# A nanobody against an HTH HARE-type domain

An exposed leucine on a short strand marked the middle of the site, with an acidic loop to one side and a tyrosine nearby. The target was the HTH HARE-type domain-containing protein of Mesomycoplasma hyopneumoniae, possibly just one domain of it, and the binder was a 125-residue nanobody.

Target sequence: MGLKPKKGYKNVKTIISIAIDFLKNRESAHFSDIFLEVQTSLMSKWENQLPNLSTDKILTLKRGELYKLLSIDGNFVPLGDNYWTLRSDLNA

Starting nanobody: QVQLVESGGGVVQTGDSLMLSCTVSGHTSSVKILGWFRQTPRKQREFVAAILARGGTTIYGNSVKGRFTVSRDNAKNMVYLRMNSLKPEDTAVYFCAVILEIRGPVSQVELWDYWGQGTQVTVSS

Co-folded model of the target and the binder:
Amino acid sequence: MGLKPKKGYKNVKTIISIAIDFLKNRESAHFSDIFLEVQTSLMSKWENQLPNLSTDKILTLKRGELYKLLSIDGNFVPLGDNYWTLRSDLNA
Amino acid sequence: QVQLVESGGGVVQTGDSLMLSCTVSGHTSSVKILGWFRQTPRKQREFVAAILARGGTTIYGNSVKGRFTVSRDNAKNMVYLRMNSLKPEDTAVYFCAVILEIRGPVSQVELWDYWGQGTQVTVSS
Repeated sequence: MGLKPKKGYKNVKTIISIAIDFLKNRESAHFSDIFLEVQTSLMSKWENQLPNLSTDKILTLKRGELYKLLSIDGNFVPLGDNYWTLRSDLNA
Repeated sequence: QVQLVESGGGVVQTGDSLMLSCTVSGHTSSVKILGWFRQTPRKQREFVAAILARGGTTIYGNSVKGRFTVSRDNAKNMVYLRMNSLKPEDTAVYFCAVILEIRGPVSQVELWDYWGQGTQVTVSS
């Protein structure tokens, strides 16, 4: 069994947590801007996890992962033209 | 209660420009998104453009991208649609509308809470 907790567990930022933090106090943002923020925070981690992939391949995979997560997570609303916002009705 | 009144429609020639205006009145502080739809007699309302009330993000329907511009003046409670390079296919009744709570894509007509009565735009060949 090769399952172990990752070091730095309590301080690790996830793709979703970074996207939520980015959209707080913003009306909306384009996917590319959200991805740039995620990339800035996590690129070193991705390079360590995927040492045999080129930068371009890593970015392609992680853009796809971000898009999937935004699409299935209940906190995000797609407005159109790849603009995203946080759900305003979470207070209901 | 939000009321919307469109103006600026008319008859123009192919290639012309036209600007529509919409006056928004009533409980305007609740408005989150303002926008425009259009409708011909045989079709459902088609999304044209939207602008978010704060920040100013704009979103356009595919058939009007690059030709139409939505803008707003919050001090005057106005939303505008500048239509350039008009085509006969743009002939329609144009409706102003608003969203009070953001629940999904702006292209979904069912999510828009209040609507104006519409203004006719006719583009001659």

All structures and binding effects here were computed, and would need experiments to confirm them. Numbering runs sequentially along each chain rather than by an antibody scheme. Every mutation was made in the nanobody, on the best design so far, called the parent.

At the start, binder V106 in CDR3 shared a backbone-to-backbone hydrogen bond with that leucine, target L79. In CDR2, L52 rested against target E27 and L79, T57 hydrogen-bonded to target S28 and leaned on Y83, and I59 covered target L79, G80 and D81. The framework engaged target D81 through the Y60 backbone and a K65 salt bridge.

## CDR3 and CDR2 along the target strand

Per the model, G104L in CDR3 probably lowered affinity for the target. The glycine had grazed target V77, P78 and L79, whereas the leucine variant could not be placed reliably. The loop may have needed glycine's small size or backbone freedom. The parent was kept.

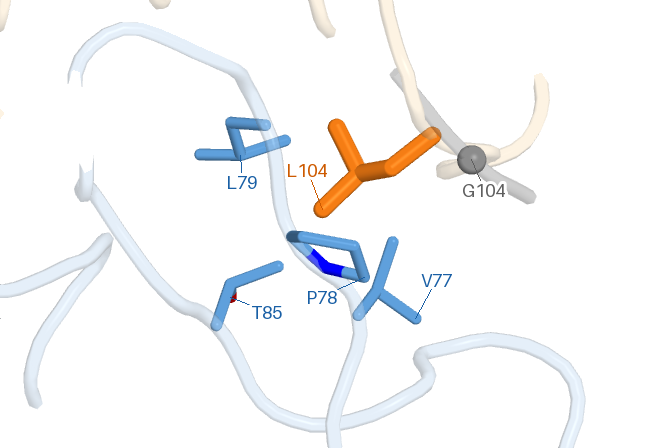
G104L overlaid on the parent's pose near target V77, P78, L79 and T85, with the old side chain gray, the new one orange and target residues blue. Each close-up shows one of several predicted models, with close polar atoms joined by dashes; the text follows the consensus of the predictions, so the two can differ.

The G56Q+I59T variant, changed in CDR2, was expected to bind more weakly than the parent. G56 had lain at the edge of target E27, and I59 across target L79, G80 and D81. No dependable pose emerged. Threonine would offer less nonpolar surface to that patch, but either mutation could have been responsible, and both were dropped.

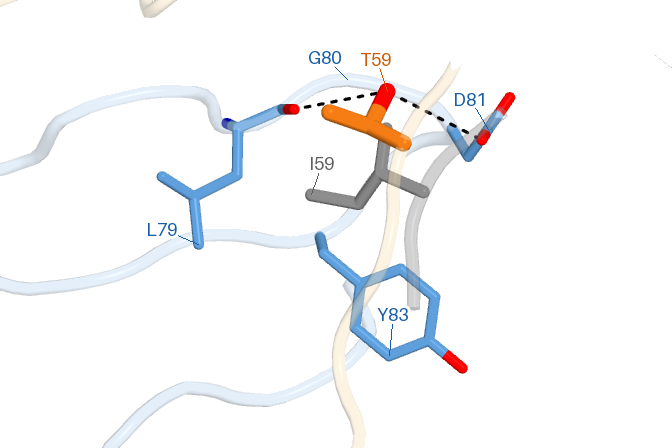
I59T beside target L79, G80, D81 and Y83.

In the L52Y+P105T variant, predicted recognition of the target was poorer. L52 had bridged target E27 and L79, while P105 in CDR3 had skimmed target P78 and L79. The variant's placement was uncertain, so crowding by tyrosine and a looser loop without proline remained only possibilities. The starting design stayed the parent.

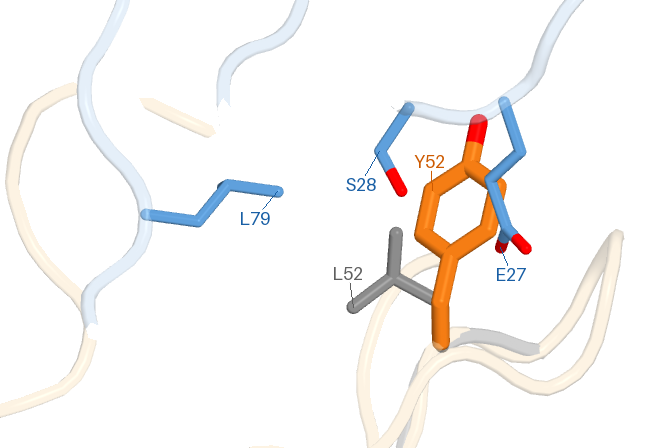
L52Y overlaid on the parent's pose, with target E27, S28 and L79.

## The E27 loop and the patch around L79

For A53K in CDR2, the computed binding verdict was favorable. Alanine had made no lasting contact, whereas K53 hydrogen-bonded to target E27 through its backbone. No salt bridge appeared, so lysine may have helped by settling the loop's shape or by bringing positive charge near the glutamate. This variant became the parent.

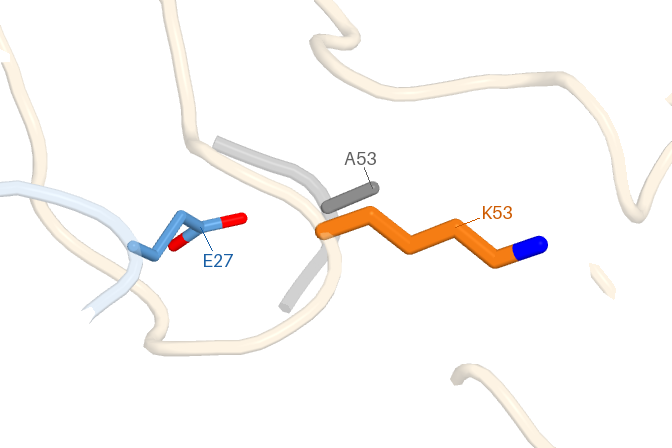
A53K next to target E27.

According to the model, I59F+P102's companion region aside, the next mutations were I59F+I102P, which probably raised affinity by a large margin. F59 kept isoleucine's contacts with target L79, G80 and D81 and also reached Y83, as a broad aromatic ring can. In CDR3, I102 had made a backbone hydrogen bond to target S88, while P102 only brushed target V77, L79 and T85.

The G56 backbone bond to target E27, the T57 bond to target S28 and the K65 salt bridge to target D81 all disappeared. Wider packing, a stiffer CDR3 or both presumably outweighed those losses, though the credit could not be divided. The parent now carried A53K+I59F+I102P.

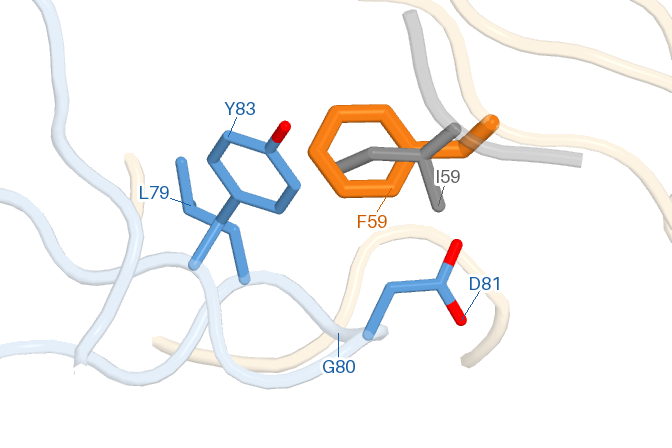
I59F with target L79, G80, D81 and Y83.

The K53S+P102I variant was predicted to bind far more weakly than this parent. Serine lost the backbone bond to target E27, while the restored isoleucine lay against target L79 and L90. Binder L52 also came away from target L79, and binder R54 stopped packing against target E27. This suggested that CDR2 had shifted, through either mutation. Neither was kept.

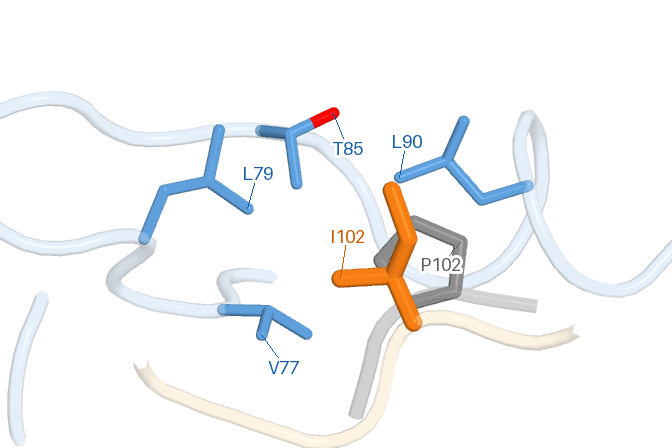
P102I with target V77, L79, T85 and L90.

## The loop edges and the Y83 side

In the G56D variant, modelled recognition was poorer. The CDR2 glycine had lightly touched target E27, and aspartate found no steady partner, although binder T57 regained its hydrogen bond to target S28. Repulsion from the glutamate or strain in the turn could have explained the decline. Glycine stayed.

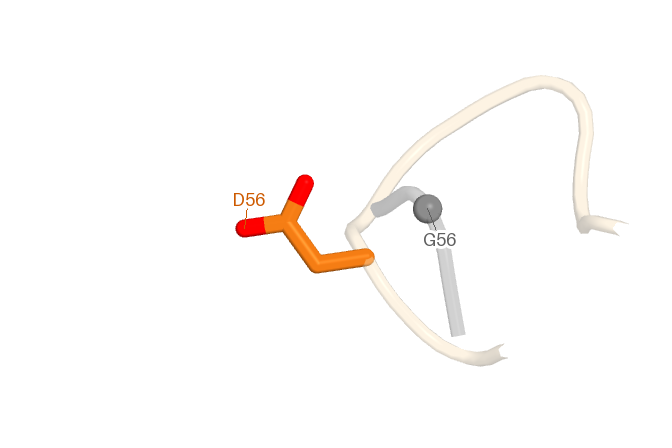
G56D, with no target residue close enough to be drawn.

For R103P+G104T in CDR3, the predicted verdict was strongly unfavorable. R103 had only grazed target V77, and G104 target V77, P78 and L79, yet the variant had no trustworthy pose. Proline and branched threonine both restrict the backbone, so loop shape seemed a likelier cause than lost contacts. The pair was discarded.

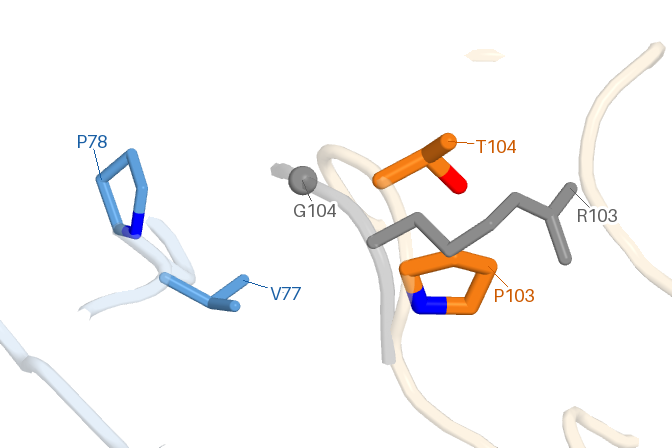
R103P+G104T overlaid on the parent's pose, near target V77 and P78.

Per the model, F59W probably lowered affinity sharply. Tryptophan covered target L79, G80, D81 and Y83 as phenylalanine had, and added a hydrogen bond to the G80 backbone. Binder R54 gained a salt bridge to target E27. However, the K53 and R54 backbones lost their bonds to that glutamate, and L52 left target L79. The larger ring may have displaced the rest of CDR2, and F59 was retained.

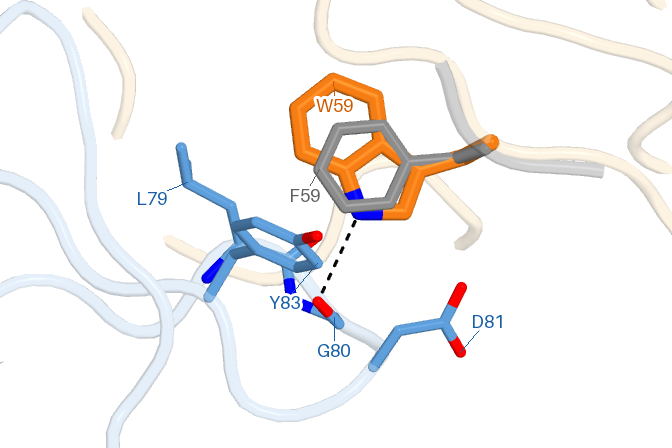
F59W against target L79, G80, D81 and Y83.

The T57S+P102G variant was expected to show much weaker binding than the parent. T57 had rested on target Y83, and P102 had skirted target V77, L79 and T85. The variant could not be positioned with confidence. Serine removed a methyl group and glycine freed the CDR3 backbone, either of which might have mattered. The parent stood.

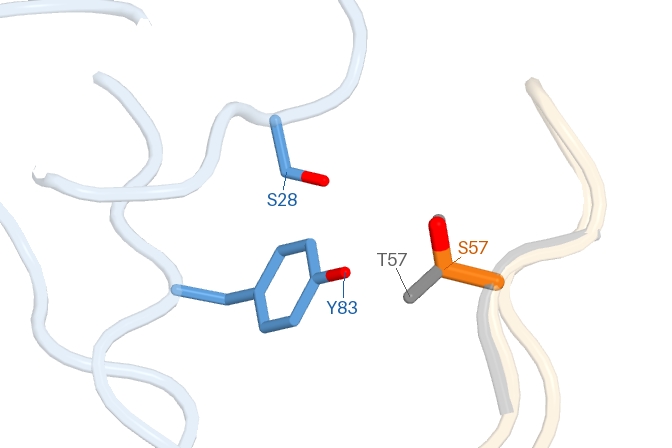
T57S overlaid on the parent's pose, with target S28 and Y83.

## Between E27 and L79

In the L52I variant, computed recognition was far poorer. Leucine had spanned target E27 and L79, but isoleucine reached only E27, and the binder's K53 and G55 backbones lost their bonds to it. Since the two side chains are isomers, branching closer to the backbone apparently spoiled the fit. Leucine was kept.

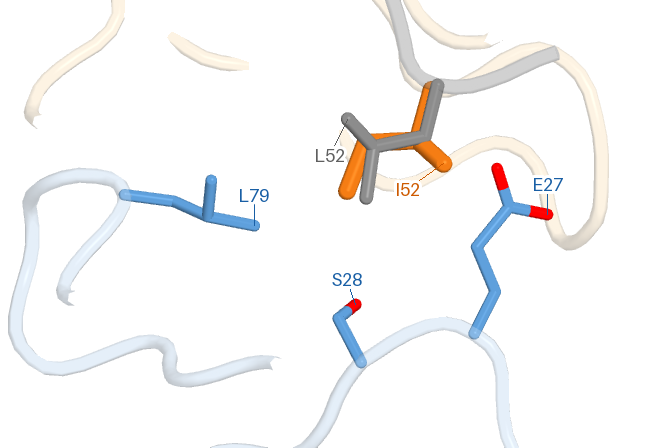
L52I among target E27, S28 and L79.

For L52N, the modelled verdict was strongly unfavorable. Asparagine stayed against target E27 and hydrogen-bonded to both E27 and S28, but gave up L79. Polar groups pay a price for leaving water, and the new bonds presumably could not replace the hydrophobic contact. The mutation was dropped.

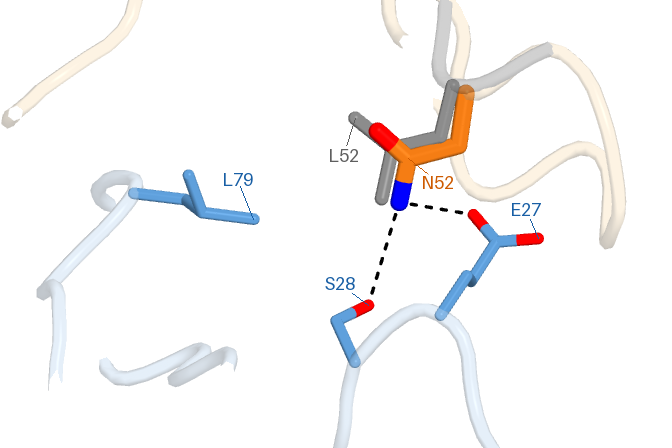
L52N with target E27, S28 and L79.

## The strand and its flanking CDRs

By the model's estimate, T57I+P105N probably cut affinity greatly. Isoleucine met target Y83 as threonine had. P105 had skimmed target P78, L79 and G80, whereas N105 pressed against L79 and formed a backbone-to-backbone bond with P78. These contacts did not explain the result, and the parent was unchanged.

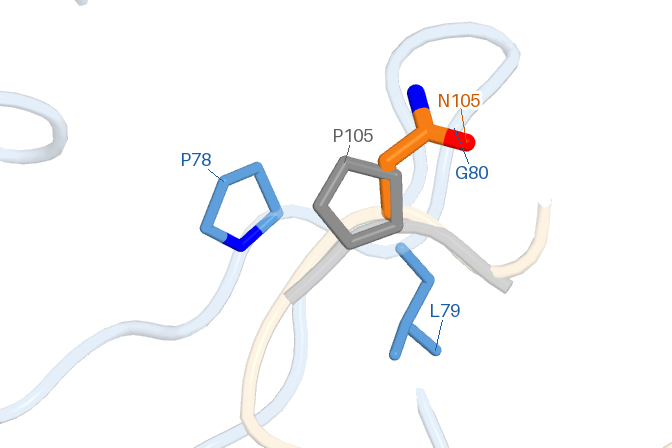
P105N alongside target P78, L79 and G80.

The P102R variant was predicted to bind far more weakly than the parent. Proline had sat lightly by target V77, L79 and T85, and with arginine no reliable arrangement was found. A long, charged side chain may have suited this largely nonpolar spot badly, or CDR3 may have depended on proline's rigidity. P102 remained.

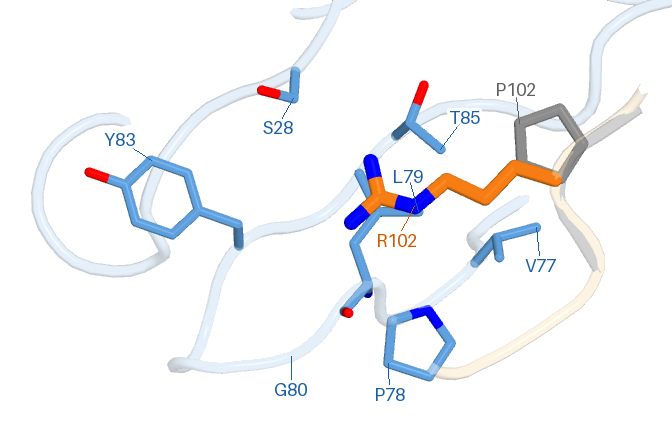
P102R overlaid on the parent's pose, with target S28, V77, P78, L79, G80, Y83 and T85.

With L52Y alone, predicted recognition was much poorer. Tyrosine preserved leucine's contacts with target E27 and L79, but the binder's K53 and R54 backbones no longer bonded to E27, and R54 ceased to pack there. The ring seemed to fit only at its neighbors' expense, and it was not carried forward.

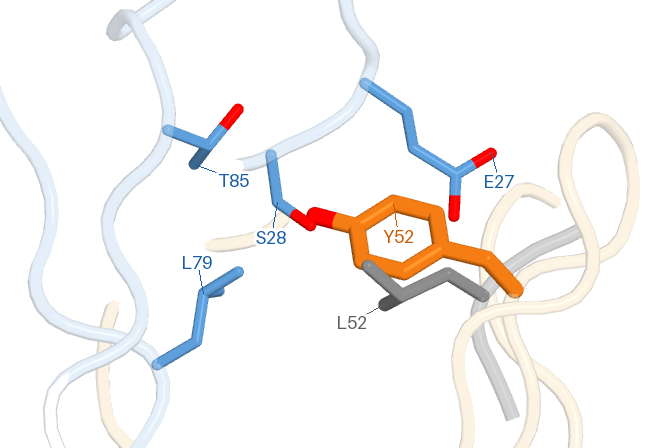
L52Y near target E27, S28, L79 and T85.

For I33F+L52F, the computed verdict was heavily unfavorable. In CDR1, F33 turned a glancing contact with target L79 into firm packing, while F52 added target S28 to E27 and L79. The K53 backbone bond to target E27 was lost again. Extra bulk may have pushed CDR2 aside, although the mutations were not tested separately. Both were dropped.

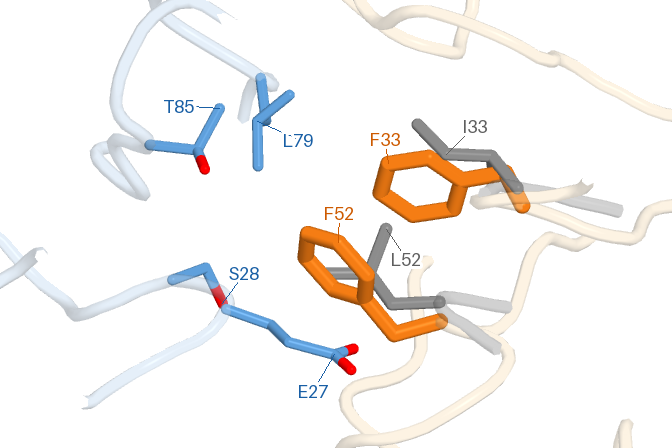
I33F+L52F with target E27, S28, L79 and T85.

## The whole interface

The best design was A53K+I59F+I102P. It was predicted to bind far better than the start, with moderate confidence in its modelled interface.

Final sequence: QVQLVESGGGVVQTGDSLMLSCTVSGHTSSVKILGWFRQTPRKQREFVAAILKRGGTTFYGNSVKGRFTVSRDNAKNMVYLRMNSLKPEDTAVYFCAVILEPRGPVSQVELWDYWGQGTQVTVSS

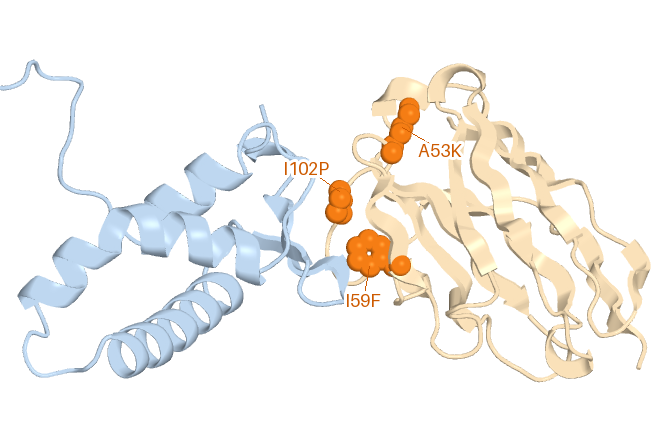
The final complex, with the target pale blue, the binder pale orange and side chains that differ from the start as orange spheres.

The predictions favored a binder that held target E27 with backbone hydrogen bonds while covering target L79 and Y83 with nonpolar surface. Binder K53, R54 and G55 supplied those bonds, and R54 also bonded to the backbone of target N25. Leucine at 52 spanned target E27 and L79, phenylalanine at 59 covered target L79, G80, D81 and Y83, and threonine at 57 rested on Y83. In CDR3, V106 paired with the backbone of target L79, and E101 hydrogen-bonded to target S88.

The predictions also favored lysine at 53, glycine at 56 and 104, and proline at 102, perhaps for the loop shapes they supported. They disfavored aromatic, polar or beta-branched replacements at 52, aspartate at 56, tryptophan at 59 and arginine at 102. Extra hydrogen bonds or packing brought no predicted benefit when CDR2 lost part of its hold on target L79 or the K53 backbone let go of target E27.